# Substitutions in a minibinder against exosome component CSL4

The target was exosome complex component CSL4 from land plants (Embryophyta).

Target sequence: MAMEVAEEEEGKEVMVTPGEVLGKASNLIPGKGAYVAPHNNTVYASLSGRRTLIPPPSPDSPDQRPTVEVTGHKAHGAVPEPGSIVIARITKVMARMASADIMCVGPKSVREKFTGTIRQQDVRATEIDKVDMHLSFRPGDIVRALVLSLGDARAYYLSTAKNELGVVSADSIAGATMVPISWTEMQCPLTGQIEQRKVAKVGG

Starting minibinder sequence: SSAEDMAEFERLIQEIVRLMQRMVRRARAGDTAGEAEDEAEFRRLVERLVRIDKARAIPILRRVLAFFGSPLDDEMRFVDSLQ

Predicted complex (target, then binder):
């Protein structure tokens, strides 16, 4: 049985995914895209992408361990992280939360399934107990949101609690793309009907 | 009016809103390179829109312009002149 893929080990370019072991902290300094788990002294990848080794800055350096970095994205596309701005499609709206599929991280499309949750407290910055989720989002809406945390297993908490965040595109009940007319309203250009949304302002 | 007029109205509204967004981005960035061309295009699109249905067009345009604010004050004055 030929189980070896030794040709991959001969290459200079090694692709990794989050949670993959990069080595021991005794041998590696964790750089960008890597972290150390203190309980087992092991360096893990925190991003998908190319693993690279950066040599010590000089032969006189007291620490001769190379720095390991993970840069770029693997062939599967961008991965959301805390602080990322994402574009997501609302899939379900419930009384205290909305679910969304993340489509983009910044300018880059995702290739894997990542889901997000917008909690009632994360819709806007003020009067969060007065937020009506069904007047903020509807299924099919495209939103711009900030990633608050990694969540569990590709499930992320998202926020629209800034003026530039919220609904960027929505269809009316009549099926037409609406136009934004205030922070809380969009209008169907065909029927004139106004629907409530948590509206994202341009460049807000 | 006809189904074709309604579809054209929707296309024009979306095109005008996209143009407004571009004009806001340019104004915020201090970019004047395309300002005259954007303004001429805005006027052309608005005139086409009002030819289809002025009574519906003007209130929608005024609401969108008011939301985008002062970068588009000249455009608001133009729309007001068509009432």

All structures and binding effects described here were computed predictions, not experimental measurements.

Design 1. Assessing Phe67Arg suggested far poorer binding than the starting design, which served as the first reference. In the binder's third helix, Phe67 had rested against target Pro180, Ile181, Ser182, Trp183, Val199 and Lys201. With arginine, no reliable complex emerged, probably because a charged side chain suited this largely nonpolar patch poorly.

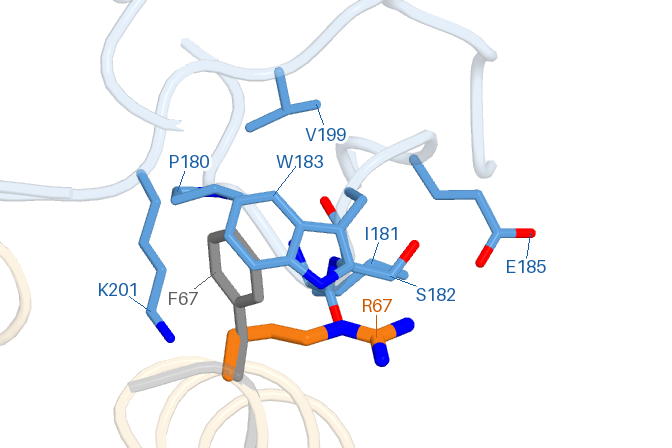
Phe67Arg overlaid on the reference pose, with the old side chain in gray, the new one in orange, and target residues including Pro180, Trp183 and Lys201 in blue. These views use one predicted model apiece and draw its polar contacts as dashes; the text goes by what most predictions agree on, which may be fewer bonds.

Design 2. Relative to the reference, Phe67Leu was predicted to make a much poorer binder. Leucine kept the position hydrophobic, yet the binder could not be placed with confidence. The patch around target Trp183 seemed to need the reach and flat face of an aromatic ring as well.

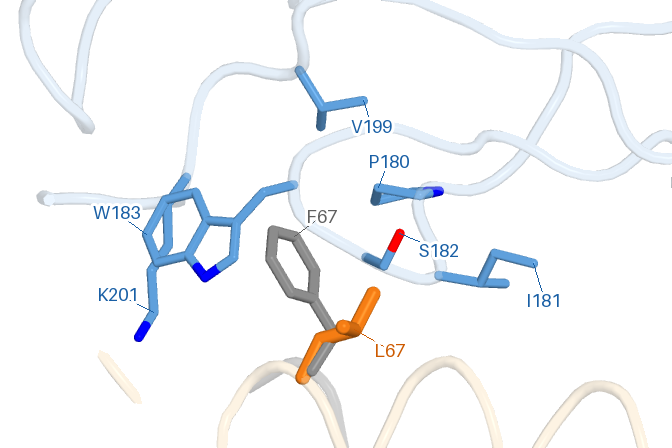
Phe67Leu overlaid on the reference pose beside target Ile181, Trp183 and Val199.

Design 3. With Gln14Tyr and Phe68Gln installed, the binder was expected to be greatly inferior. Gln14, in its first helix, had lain against target Thr177 and hydrogen-bonded to that residue's backbone, while Phe68, in the third, had touched target Val202. The variant's binding geometry was uncertain, and this design could not separate the two substitutions.

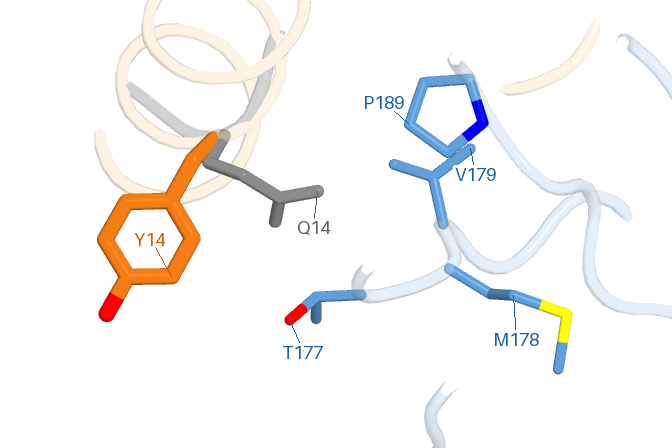
Gln14Tyr superimposed on the reference pose near target Thr177, Met178 and Val179.

Design 4. Following Arg63Glu, the modelled complex was much less stable. Arg63 had reached from the binder's third helix to lie against target Ile181 and hydrogen-bond to Gln187. Glutamate is shorter and, when charged, cannot donate a side-chain hydrogen bond, which may explain why no convincing bound arrangement remained.

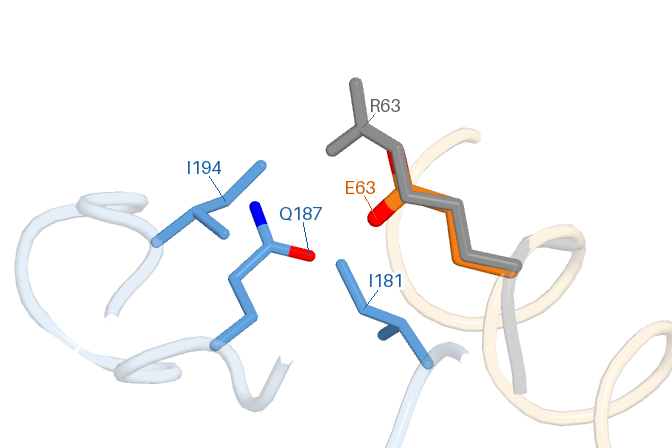
Arg63Glu overlaid on the reference pose with target Ile181, Gln187 and Ile194.

Design 5. Once Gln14Tyr was introduced alone, predicted binding became far weaker, and the binder's placement was unresolved. This substitution was therefore damaging enough to account for design 3, leaving the effect of Phe68Gln unknown. A slim, flexible amide probably fitted against the backbone of target Thr177 more easily than a bulky ring.

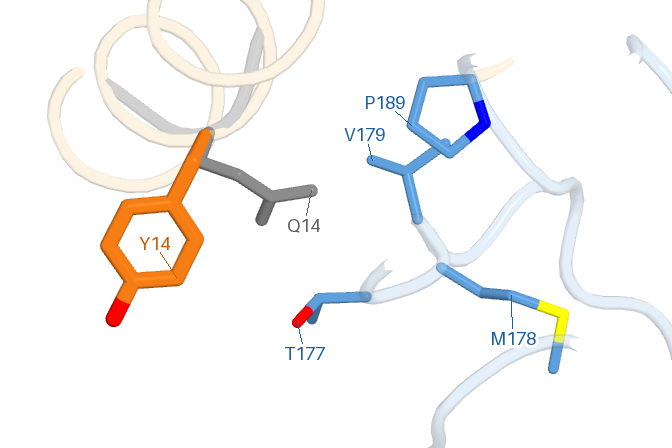
Gln14Tyr laid onto the reference pose beside target Thr177, Val179 and Pro189.

Design 6. The variant carrying Phe9Pro and Glu10Arg was set against the reference, and its computed binding was far inferior, with no dependable pose. In the binder's first helix, Phe9 had only grazed target Pro189, whereas Glu10 had contacted target Ala176 and Leu190 and hydrogen-bonded to the Thr177 backbone. Proline could have distorted the helix, and arginine could have removed a hydrogen-bond acceptor, but neither was tested alone.

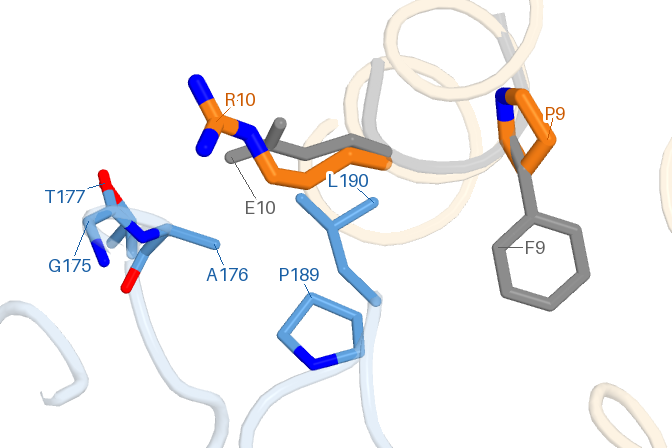
Phe9Pro and Glu10Arg overlaid on the reference pose near target Ala176, Thr177, Pro189 and Leu190.

Design 7. Assessing Gln21Ser suggested much poorer binding in the prediction. Gln21, further along the binder's first helix, had leaned on target Val202, and the variant had no clear docking position. Serine may have been too short to reach the valine, although that modest contact hardly explained so large a loss.

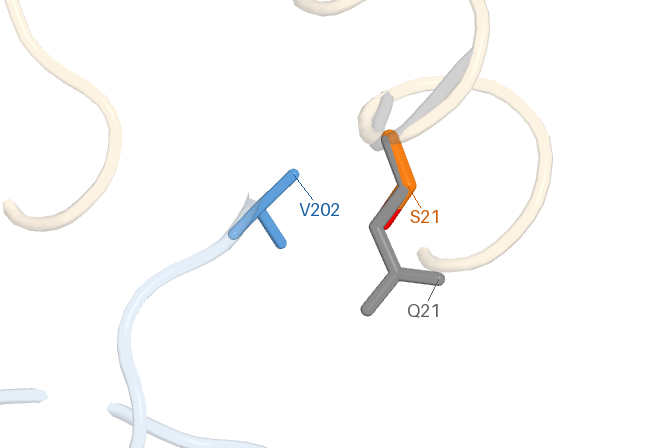
Gln21Ser superimposed on the reference pose next to target Val202.

Design 8. Relative to the reference, Phe68Tyr made a better predicted binder, and this design became the new reference. The ring's contact moved from target Val202 to Lys201, while binder Arg28 lost its hydrogen bond to the Val202 backbone. Tyrosine keeps the aromatic surface and adds a polar tip, which plausibly suited a lysine, with its nonpolar stem and charged end.

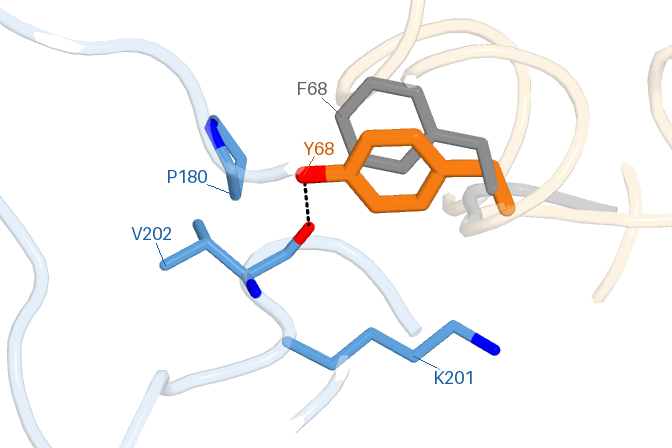
Phe68Tyr with target Pro180, Lys201 and Val202.

Design 9. With Val64Leu installed, the binder was predicted to be far inferior. Val64, in its third helix, had sat against target Val179, and the leucine variant gave no trustworthy complex. Since both side chains are hydrophobic, the likely problem was size or shape: leucine may have held the helix away from the target strand.

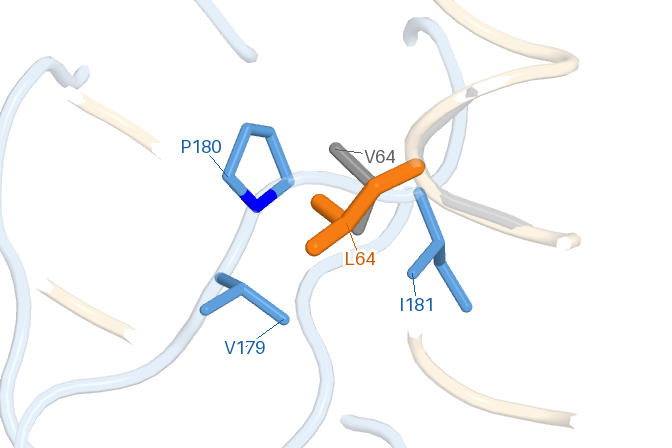
Val64Leu overlaid on the reference pose beside target Val179, Pro180 and Ile181.

Design 10. Following Phe67Ile and Tyr68Gly, the computed complex was far less stable and its geometry uncertain. Binder Phe67 had covered the patch around target Trp183 and hydrogen-bonded through its own backbone to target Lys201, against which Tyr68 also lay. Removing both rings presumably stripped away much of this packing, and glycine may have loosened the helix, but the share of each substitution was unknown.

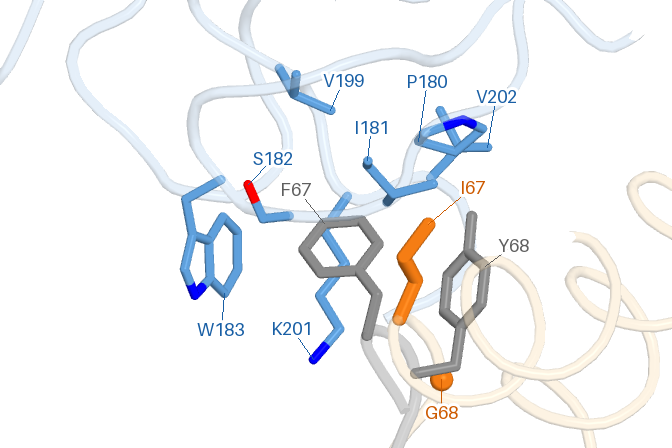
Phe67Ile and Tyr68Gly laid onto the reference pose near target Trp183, Val199, Lys201 and Val202.

Design 11. Once Ile60Leu was introduced, the design became a tighter predicted binder and took over as the reference, retaining Tyr68. At this third-helix position, isoleucine had contacted only target Pro189, whereas leucine also reached Val179 and Gln187. The two side chains are the same size, so branching further from the backbone probably let leucine fit the target surface more fully.

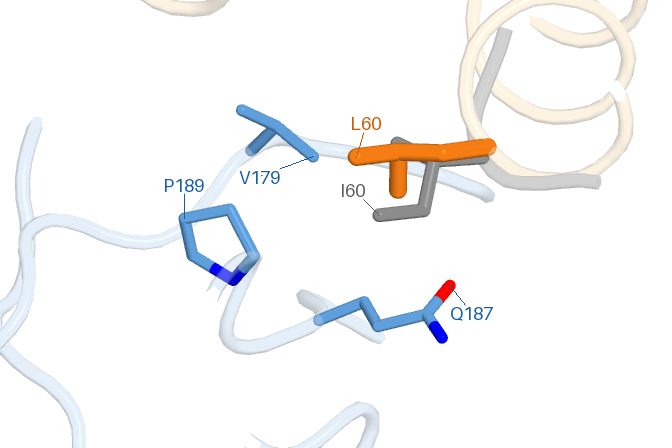
Ile60Leu with target Val179, Gln187 and Pro189.

Design 12. The Tyr68Lys variant was compared with the reference, and its modelled binding was much worse. Binder Tyr68 had rested on target Lys201, and its replacement left no well-defined complex. Lysine removed the ring and would have brought a positive charge close to another, either of which could have been costly.

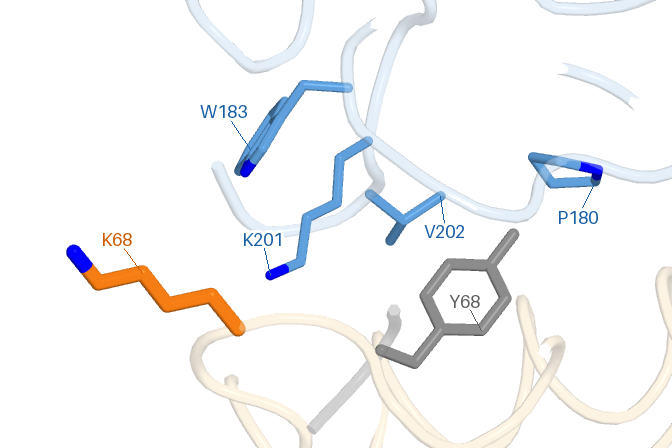
Tyr68Lys overlaid on the reference pose near target Trp183, Lys201 and Val202.

Design 13. Assessing Gln14Tyr together with Val64Ile pointed to far poorer predicted binding. Binder Tyr14 kept the packing and backbone hydrogen bond to target Thr177 and added contact with Val179, which Ile64 touched as valine had. However, binder Glu10 lost both its contact with target Ala176 and its hydrogen bond to the Thr177 backbone. The tyrosine may have disturbed this neighbour one helical turn away, consistent with design 5, though a contribution from Ile64 could not be excluded.

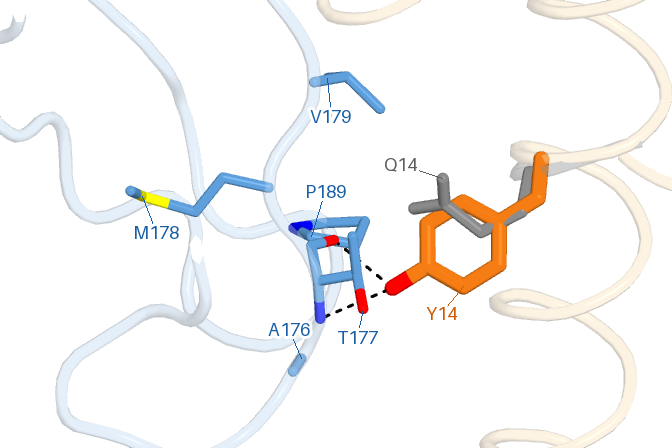
Gln14Tyr with target Ala176, Thr177 and Val179.

Design 14. Relative to the reference, Ile13Lys was expected to make a far poorer binder. Ile13, in the binder's first helix, had met the nonpolar ring of target Pro189. No credible bound structure was obtained with lysine, perhaps because its charge would have been partly shielded from water without a compensating partner.

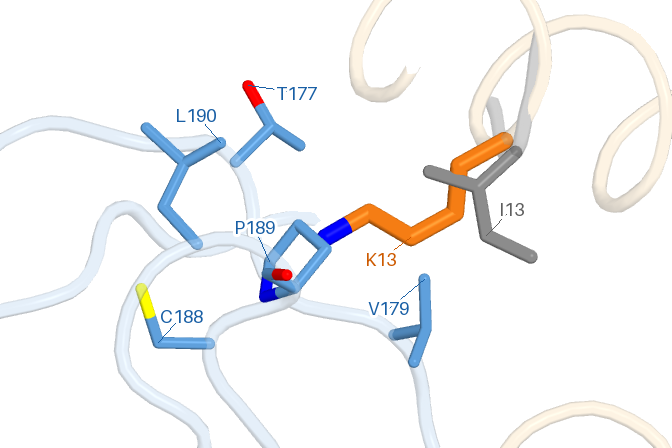
Ile13Lys superimposed on the reference pose beside target Val179, Pro189 and Leu190.

Design 15. With Arg28Glu and Val64Ala installed, the binder was predicted to be superior, and both substitutions joined Leu60 and Tyr68 in the reference. Late in the binder's first helix, Arg28 had only brushed target Gly203 and Gly204, whereas Glu28 settled against Gly203. Ala64 gave up valine's packing on target Val179 and merely skimmed Val179, Pro180 and Ile181. Glutamate may have suited the target's tail better, or alanine may have eased crowding, but neither could be credited alone.

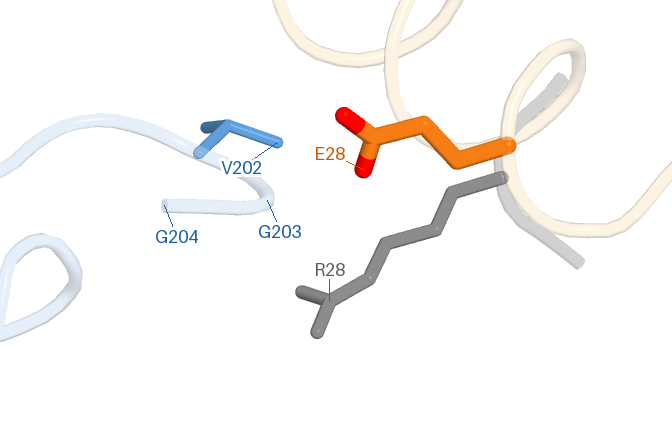
Arg28Glu with target Val202, Gly203 and Gly204.

Design 16. Following Ile13Leu and Gln14Lys, the modelled complex was less stable, and the reference was kept. Binder Leu13 touched target Val179 as well as Pro189, while Lys14 stayed against target Thr177 but lost the hydrogen bond to its backbone. Elsewhere, binder Val17 gained contact with target Pro180, binder Arg56 gained a hydrogen bond to the Pro189 backbone, and binder Arg25 came close to target Arg144. The lost bond and the neighbouring positive charges may have outweighed the gains, though the two substitutions were not separated.

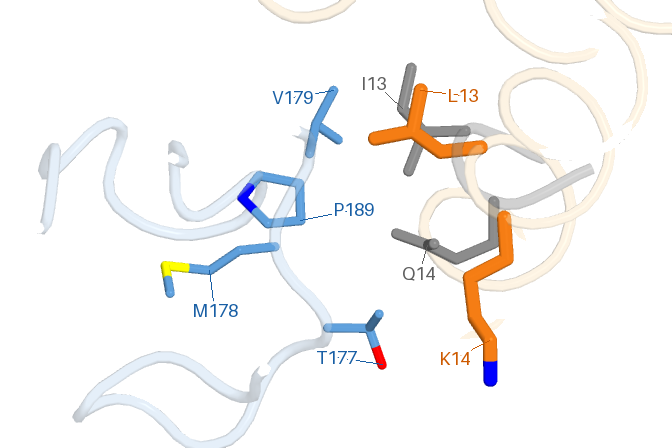
Ile13Leu and Gln14Lys with target Thr177, Val179 and Pro189.

The best of the series was design 15, which carried Arg28Glu, Ile60Leu, Val64Ala and Phe68Tyr. Its interface was modelled with confidence, and its predicted binding was far better than that of the starting design.

Final sequence: SSAEDMAEFERLIQEIVRLMQRMVRRAEAGDTAGEAEDEAEFRRLVERLVRIDKARAIPLLRRALAFYGSPLDDEMRFVDSLQ

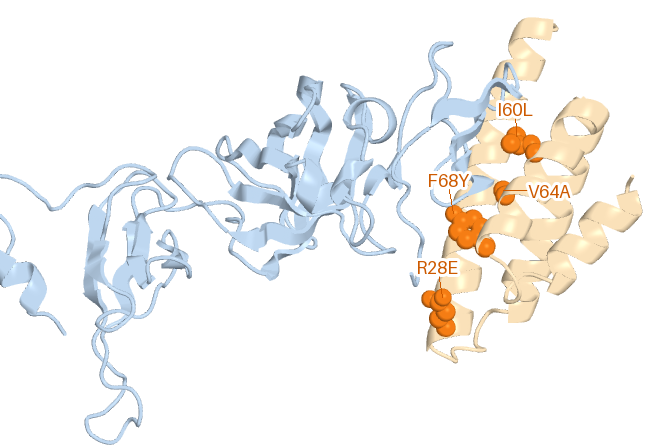
The whole final complex, with the target in pale blue, the binder in pale orange, and side chains that differ from the start as orange spheres.

Overall, the predictions favored a binder that laid its first and third helices across the target's strands and loops between Ala176 and Gly203. On the third helix, they favored phenylalanine at position 67 over the patch around target Trp183, tyrosine at 68 against target Lys201, and leucine at 60 across target Val179, Gln187 and Pro189. Position 63 did well with arginine, a long hydrogen-bond donor able to reach target Gln187. Position 64 appeared to suit a small side chain, although alanine was tested only together with Glu28.

On the first helix, the predictions favored keeping Glu10 and Gln14 hydrogen-bonded to the backbone of target Thr177, a hydrophobic residue at 13 against target Pro189, and Gln21 within reach of target Val202. They argued against positive charge at binder positions 13, 67 and 68, glutamate at 63, leucine at 64 or 67, tyrosine at 14 and serine at 21. Added contacts were no guarantee of better predicted binding: designs that gained packing but lost a hydrogen bond to target Thr177 fared worse.